The surface this binder covers on barrier-to-autointegration factor, a small DNA-binding protein taken here from ray-finned fish, combines a loop bearing proline and leucine, a helix face of leucines and polar side chains, and the C-terminal end of the chain. The binder is a nanobody (VHH). All structures and binding effects described here come from computation; none has been measured.

Target sequence: MSTTSRKYATFVSEPMLNKSVRAVPGVGDVLGRRLETRQHSQATNLLGVYLQTGRNQNKFCHWMNENCGANRQQASRSFKAMSEWSDQNL

Starting nanobody: QVQLQESGGGLVQAGSSLRLACAATGSISSDAFMGWYRQAPGKQRGMVAIILNNGIIAYADSVKGRFTISRDNAKNTVYLQMNSLKPEDTATYYCHAIFYGKVGGKKRNYPYWGQGTQVTVSS

Computed backbone of the complex, before any changes:
Amino acid sequence: MSTTSRKYATFVSEPMLNKSVRAVPGVGDVLGRRLETRQHSQATNLLGVYLQTGRNQNKFCHWMNENCGANRQQASRSFKAMSEWSDQNL
Amino acid sequence: QVQLQESGGGLVQAGSSLRLACAATGSISSDAFMGWYRQAPGKQRGMVAIILNNGIIAYADSVKGRFTISRDNAKNTVYLQMNSLKPEDTATYYCHAIFYGKVGGKKRNYPYWGQGTQVTVSS
Repeated sequence: MSTTSRKYATFVSEPMLNKSVRAVPGVGDVLGRRLETRQHSQATNLLGVYLQTGRNQNKFCHWMNENCGANRQQASRSFKAMSEWSDQNL
Repeated sequence: QVQLQESGGGLVQAGSSLRLACAATGSISSDAFMGWYRQAPGKQRGMVAIILNNGIIAYADSVKGRFTISRDNAKNTVYLQMNSLKPEDTATYYCHAIFYGKVGGKKRNYPYWGQGTQVTVSS
């Protein structure tokens, strides 16, 4: 099992409160640092983005690209993790 | 253990306003996500508005610009101001809260739901 698969499984199965934005699948050190400088240091900041973009993958991925430079693959992984967490918890 | 009590529902004419309140009692934390969901007959329950623990707010597209969610942390109460009500807003409105806690050393989110308050908007 890769580290990336473990990160995803951990994220969707655990509480989101107080988790770093770097705990979000698709967000590593580079994207995390950029998000932190933009006042998005917690996973709940990206949950907010996910909800405010209407749970729409294209809008969420566009936001991620514009605000931290995420490519489509990275942003889509974050989107899927947020969607799955939200379906189980919201 | 947390209890949620909604109030403020009723029967009003289209174009009217209502204010819903949801008071949380029990083992209460300011780190909660709190919000409002609604369910009309024959439809699935859907999110109307939510406030995350860091104060970020999201609305369903159908209510954006008409409804305003707010939170009074001193009273552990969340409000939904509903303006310019339409017949399509007719539904049972449920308060929803997610609190953080531990059970057996394991961290968990705990979802809570109120019993619901009816809002009926006549044309």

Numbering runs sequentially along each chain and follows no antibody scheme. At the start, the binder's Phe33 in CDR1 lies against target Leu17, Thr44, Leu47, Trp85 and Leu90. CDR2 follows the helix: Leu52 meets target Leu47, Ala58 meets target Leu51, and hydrogen bonds join Asn54 to target Thr44 and the Ile57 backbone to target Gln52. CDR3 covers target Pro15, Leu17 and Leu90. Every swap is made in the binder, and each design is compared with the parent sequence, meaning the best one so far.

The first design, p.Leu52Val, ranks far lower than the start. Leucine rests on target Leu47, whereas the valine variant cannot be placed on the target with confidence. Valine is also hydrophobic, but it is shorter and branches closer to the backbone, so reach and shape may matter here. The swap is dropped.

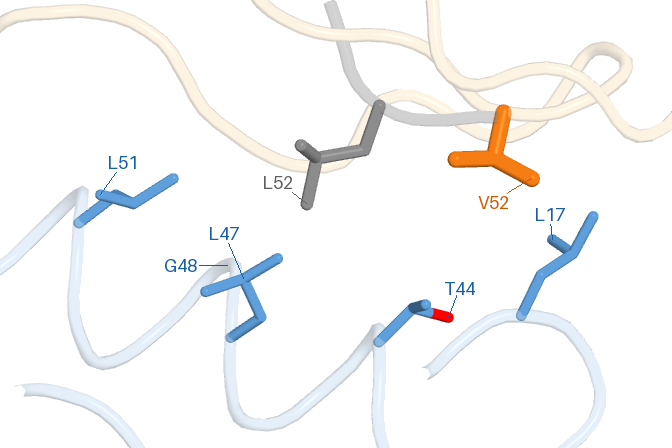
The p.Leu52Val site, with the old side chain in gray, the new one in orange, and target Leu17, Thr44, Leu47, Gly48 and Leu51 in blue. Dashes in these pictures mark polar contacts in a single prediction; the discussion ignores those that don't recur across predictions.

With p.Asn54His, the nanobody is a much poorer predicted binder. Asparagine's hydrogen bond to target Thr44 gives way to one between histidine and the backbone of target Asn89, and the binder sits differently. The larger ring may not fit beside the helix in the original arrangement. Asn54 stays.

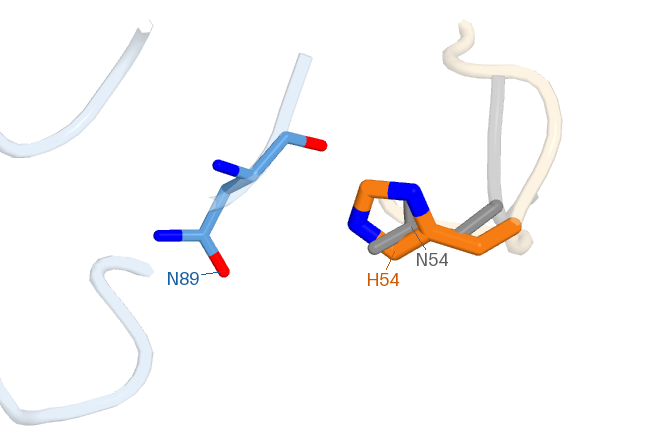
The p.Asn54His swap near target Asn89, with the old binder overlaid on the new pose.

The CDR3 swap p.Phe99Asn ranks higher and becomes the parent sequence. Neither side chain keeps a steady contact with the target, so contacts do not explain the gain. An indirect effect on the loop's shape is possible.

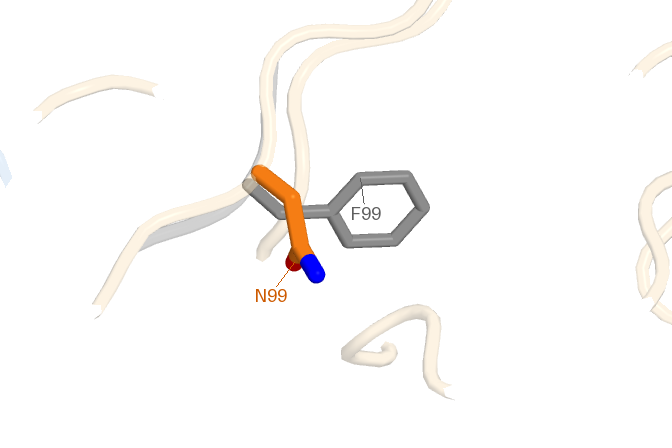
The p.Phe99Asn site, with no target residue near enough to draw.

Combining p.Ile56Leu + p.Ile98Val + p.Tyr100Ile + p.Arg108Asp gives a far lower rank, and nothing is kept. In the parent, Ile98 touches target Leu90 and Tyr100 covers target Pro15 and Leu17, while Ile56 and Arg108 only graze the surface. The variant has no reliable pose. Shrinking two packing side chains could be responsible, but so could the charge reversal, and the swaps cannot be separated.

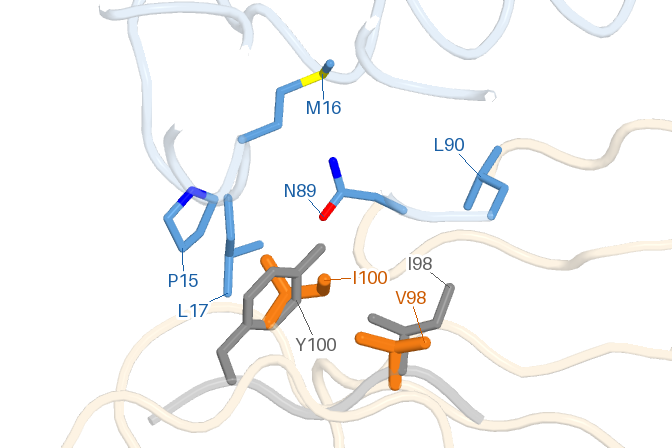
The p.Tyr100Ile and p.Ile98Val swaps, overlaid on the earlier pose, with target Pro15, Leu17 and Leu90.

In CDR1, p.Asp31Glu leaves the rank about level. Both acidic residues lie against target Leu17, so the extra methylene appears to add little. The parent sequence keeps Asp31.

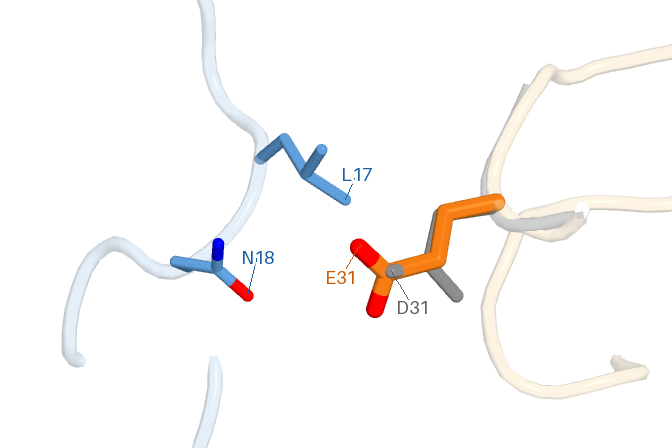
The p.Asp31Glu swap beside target Leu17 and Asn18.

The design p.Ala58Val is a poorer predicted binder and is set aside. Valine keeps alanine's contacts with target Leu51 and Gln52 and adds target Gly48. Nearby, Asn53 gains a hydrogen bond to the backbone of target Leu17, and Asn54 gains one to target Gln42. However, the Ile57 backbone loses its bond to target Gln52, and Asp31 leaves target Leu17. The added bulk may shift the binder, with losses outweighing gains in this background.

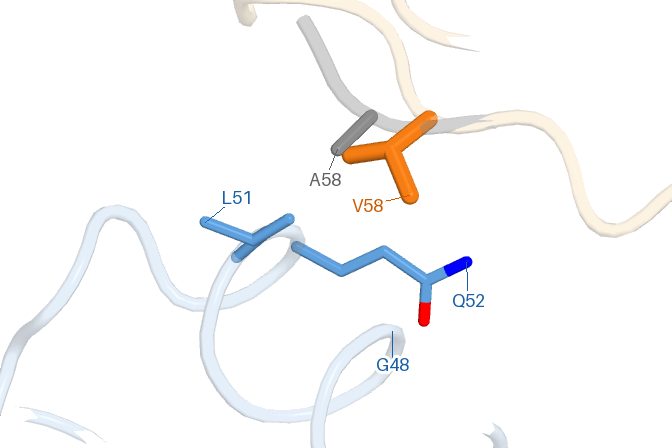
The p.Ala58Val swap with target Gly48, Leu51 and Gln52.

Next, p.Asn53Ser + p.Ile56Leu + p.Ala58Val + p.Asn109Ser ranks far lower. The parent's Asn53 hydrogen-bonds to target Thr44 and its Asn109 to target Asn89, and both also lean on the target loop. Serine may be too short for these roles, but the variant yields no dependable complex to inspect, and the other two swaps may contribute. The parent sequence is unchanged.

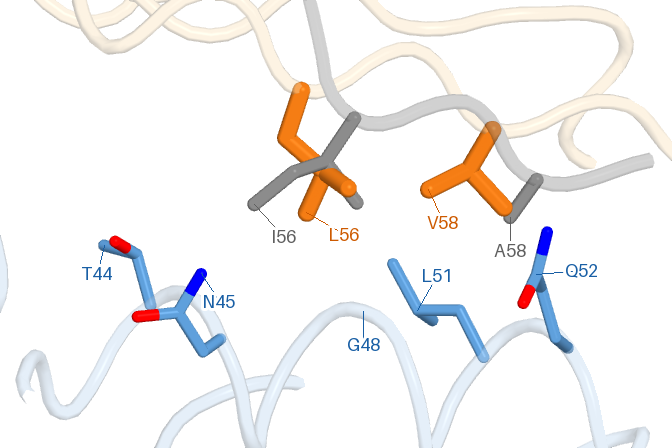
The p.Ala58Val and p.Ile56Leu swaps with target Thr44, Asn45, Gly48, Leu51 and Gln52.

The set p.Leu52Asn + p.Ile57Gln + p.Ala58Trp + p.Ile98Gln makes a much poorer predicted binder and is discarded. Its position on the target is uncertain. In the parent, Leu52 sits against target Leu47 and Leu51, and Ile98 against target Leu90. Polar amides probably suit those leucines poorly, and tryptophan may crowd the helix where alanine fits, although no single swap is isolated.

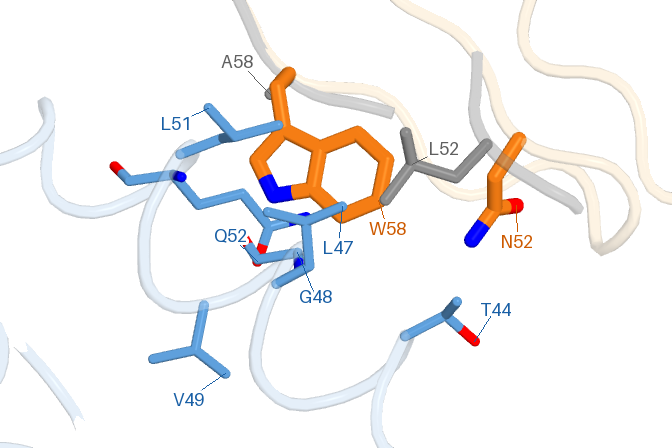
The p.Ala58Trp and p.Leu52Asn swaps, overlaid on the earlier pose, with target Leu47, Gly48, Leu51 and Gln52.

The set p.Ile98Leu + p.Tyr100Phe + p.Lys107Leu + p.Asn109Gln makes a better predicted binder, and all four swaps enter the parent sequence. Position 98 moves from target Leu90 to target Trp85. Phe100 keeps the ring contacts with target Pro15 and Leu17, and Leu107 reaches both, where lysine meets only the proline. Gln109, like asparagine, touches target Pro15 and hydrogen-bonds to target Asn89. A more hydrophobic cover plausibly suits this nonpolar loop, but the credit belongs to the group.

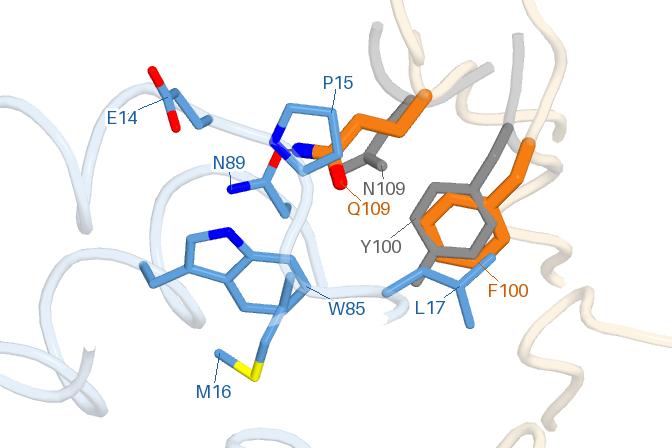
The p.Asn109Gln and p.Tyr100Phe swaps with target Pro15, Leu17, Trp85 and Asn89.

On this parent, p.Leu52Glu ranks far lower. Glutamate trades leucine's packing against target Leu47 for a hydrogen bond to target Thr44. Elsewhere, Leu98 picks up target Asn89 and Asn53 loses target Leu17. The new bond probably cannot repay the cost of putting a charge beside a hydrophobic patch, and Leu52 is retained.

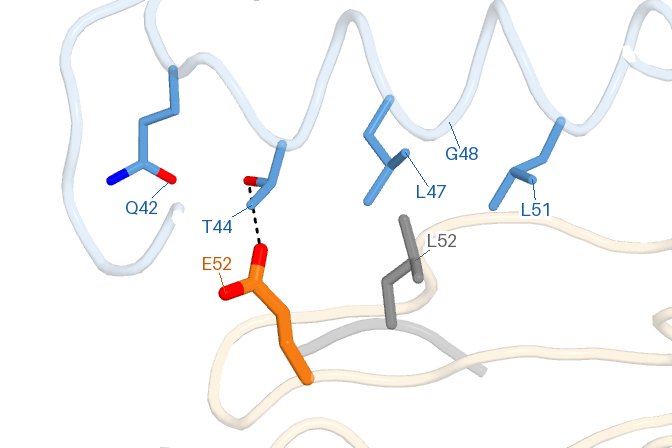
The p.Leu52Glu swap among target Gln42, Thr44, Leu47, Gly48 and Leu51.

The design p.Ala58Pro + p.Phe100Leu + p.Leu107Ile + p.Gln109Thr is a far poorer predicted binder and goes no further. Coverage of the loop thins: Leu100 keeps only target Leu17, and Ile107 only target Pro15. Pro58 and Thr109 preserve their predecessors' contacts, and the binder's Met47 gains target Leu51, but the Ile57 backbone bond to target Gln52 disappears. The thinner packing, the lost bond or both could account for the drop.

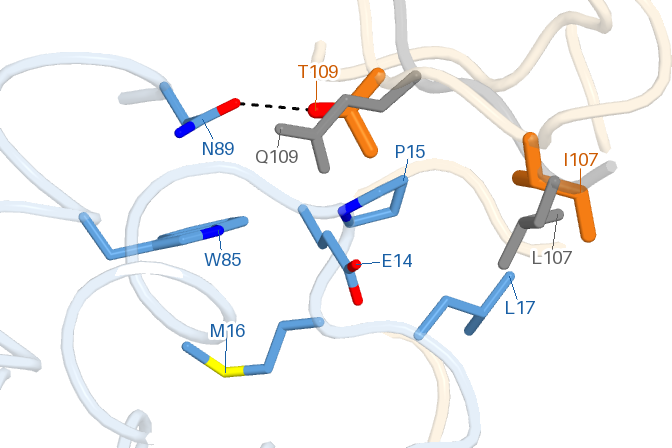
The p.Gln109Thr and p.Leu107Ile swaps with target Pro15, Leu17, Trp85 and Asn89.

Tried on the current parent, p.Ala58Val ranks about the same and is not adopted. Valine again adds target Gly48 while the Ile57 backbone bond is lost. Asn53 gains packing and a hydrogen bond with target Thr44, Asn54 bonds to target Gln42, and Tyr37 leaves target Leu90. Here the exchanges seem to cancel, so the effect of a swap can depend on the sequence around it.

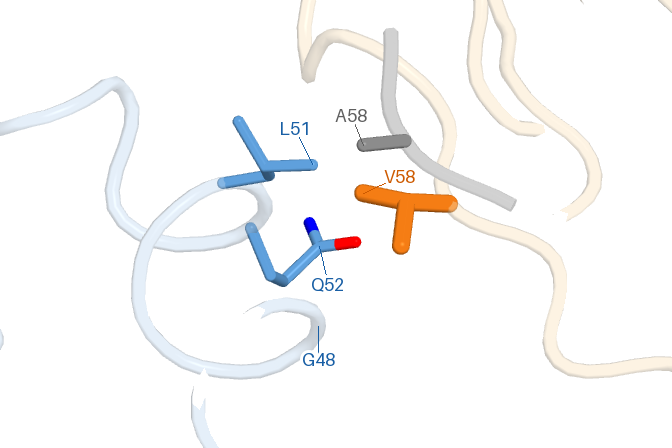
The p.Ala58Val site beside target Gly48, Leu51 and Gln52.

With p.Arg108Tyr, the rank is essentially unchanged. Either side chain only brushes target Pro15, which suggests a peripheral position. Leu98 gains target Asn89, and Gln109 gains target Trp85 plus a hydrogen bond to the backbone of target Met16, yet these bring no clear benefit. Arg108 remains.

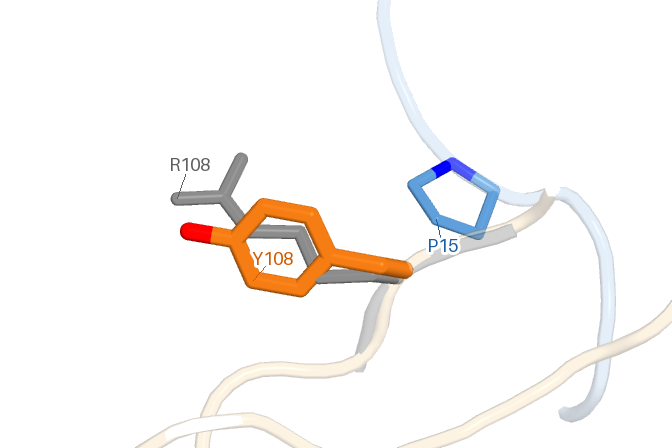
The p.Arg108Tyr swap near target Pro15.

Together, p.Leu52Trp + p.Asn54Ser + p.Ile56Tyr + p.His96Met rank far lower, and the parent sequence stands. No trustworthy pose emerges. The parent's Leu52 contacts target Leu47 and its His96 contacts target Leu90, while Asn54 and Ile56 skim the helix. Two large aromatic rings may overfill the space along that helix, though the cause cannot be assigned to one swap.

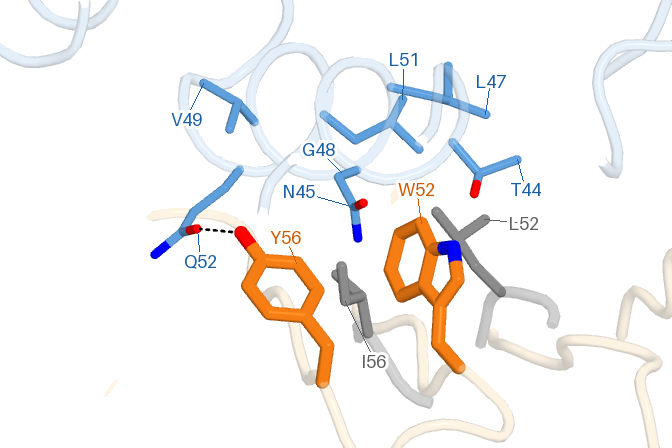
The p.Leu52Trp and p.Ile56Tyr swaps with target Thr44, Asn45, Leu47, Gly48, Leu51 and Gln52.

The single swap p.Asn54Gly ranks higher and joins the parent sequence. By now Asn54 only grazes target Thr44 and Asn45, and glycine makes no lasting contact. The gains are next door: Leu52 adds target Leu51, and Asn53 both packs against and hydrogen-bonds to target Thr44. Lacking a side chain and allowing unusual backbone angles, glycine may let CDR2 settle closer to the helix. That would also fit the poor showing of bulky histidine here.

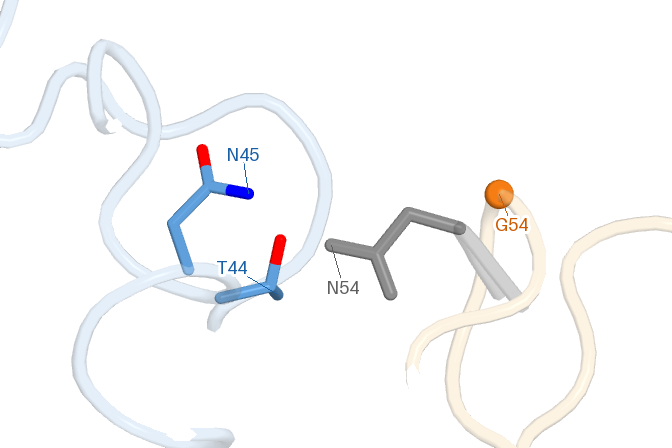
The p.Asn54Gly site beside target Thr44 and Asn45.

Back in CDR1, p.Phe33Leu gives a poorer predicted binder. Phenylalanine spans target Thr44, Leu47 and Trp85, whereas leucine makes only glancing contact with target Leu47, Trp85 and Leu90. The broad ring apparently fills this space better than a smaller aliphatic group. Phe33 is kept.

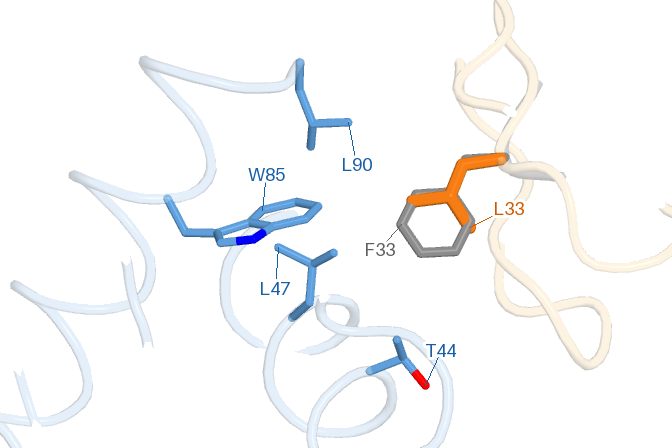
The p.Phe33Leu swap among target Thr44, Leu47, Trp85 and Leu90.

The design p.Gln109Ile ranks about level with the parent. Isoleucine still touches target Pro15 but cannot make glutamine's hydrogen bond to target Asn89, and Leu98 loses target Trp85. That bond therefore looks dispensable, at least when a nonpolar side chain maintains the packing. The parent sequence keeps Gln109.

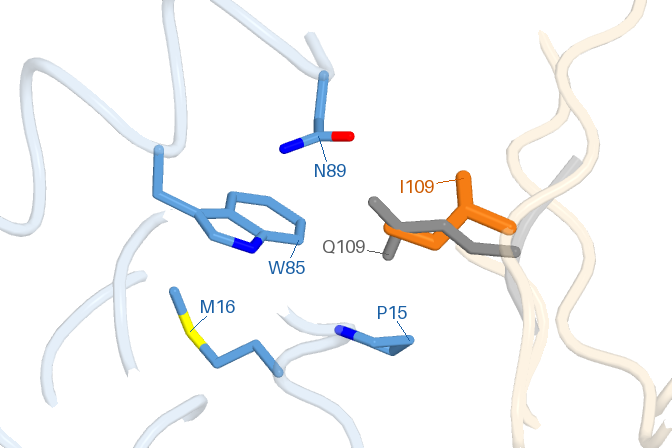
The p.Gln109Ile swap with target Pro15, Met16, Trp85 and Asn89.

With p.Phe100Arg, the design ranks far lower and is rejected. Phenylalanine lies over target Pro15 and Leu17; arginine instead hydrogen-bonds to the backbone of target Leu90, with the binder in a different pose. A flexible, charged side chain is probably a poor substitute for a ring on this nonpolar loop.

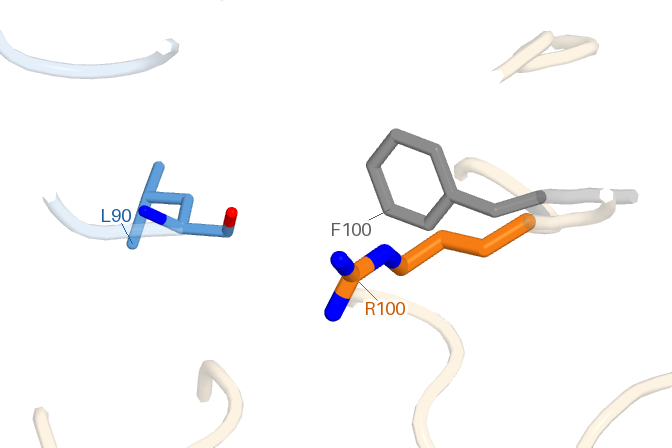
The p.Phe100Arg swap near target Leu90, with the old binder overlaid on the new pose.

The best design overall carries p.Asn54Gly + p.Ile98Leu + p.Phe99Asn + p.Tyr100Phe + p.Lys107Leu + p.Asn109Gln. It ranks far higher than the start, and its interface is predicted with confidence.

Final nanobody: QVQLQESGGGLVQAGSSLRLACAATGSISSDAFMGWYRQAPGKQRGMVAIILNGGIIAYADSVKGRFTISRDNAKNTVYLQMNSLKPEDTATYYCHALNFGKVGGKLRQYPYWGQGTQVTVSS

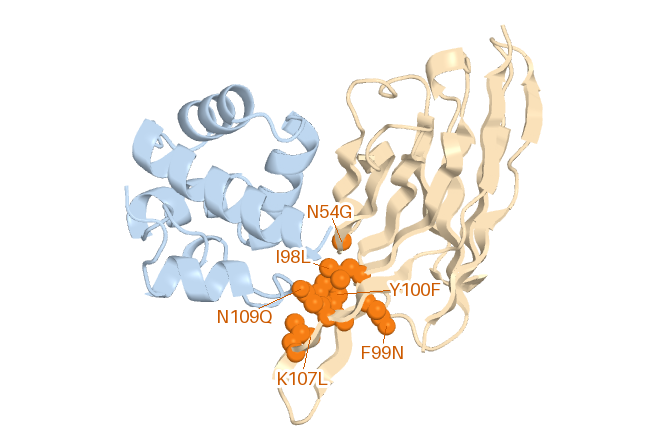
The whole final complex, with the target in pale blue, the binder in pale orange and the side chains that differ from the start as orange spheres.

The predictions favor a binder that matches this target's nonpolar patches with hydrophobic side chains of suitable shape. Along the helix, they favor leucine at binder position 52 against target Leu47 and Leu51, and the Phe33 ring bridging target Thr44, Leu47 and Trp85. Over target Pro15 and Leu17 they favor an aromatic ring at binder position 100, with Leu107 alongside and Leu98 on target Trp85, though those two leucines are supported only as part of a group. The binder's Tyr37 and Ile50 cover target Leu90.

Around this core, the models prefer small binder residues, glycine at 54 and alanine at 58, with hydrogen bonds from Asn53 to target Thr44 and from the Ile57 backbone to target Gln52. Asn99 is favored without a steady contact, while binder positions 31, 108 and 109 each tolerate a single swap. The changes to avoid in the binder are a shorter or charged residue at 52, bulk at 54, and loss of the ring at 33 or 100, even when the replacement offers a new hydrogen bond.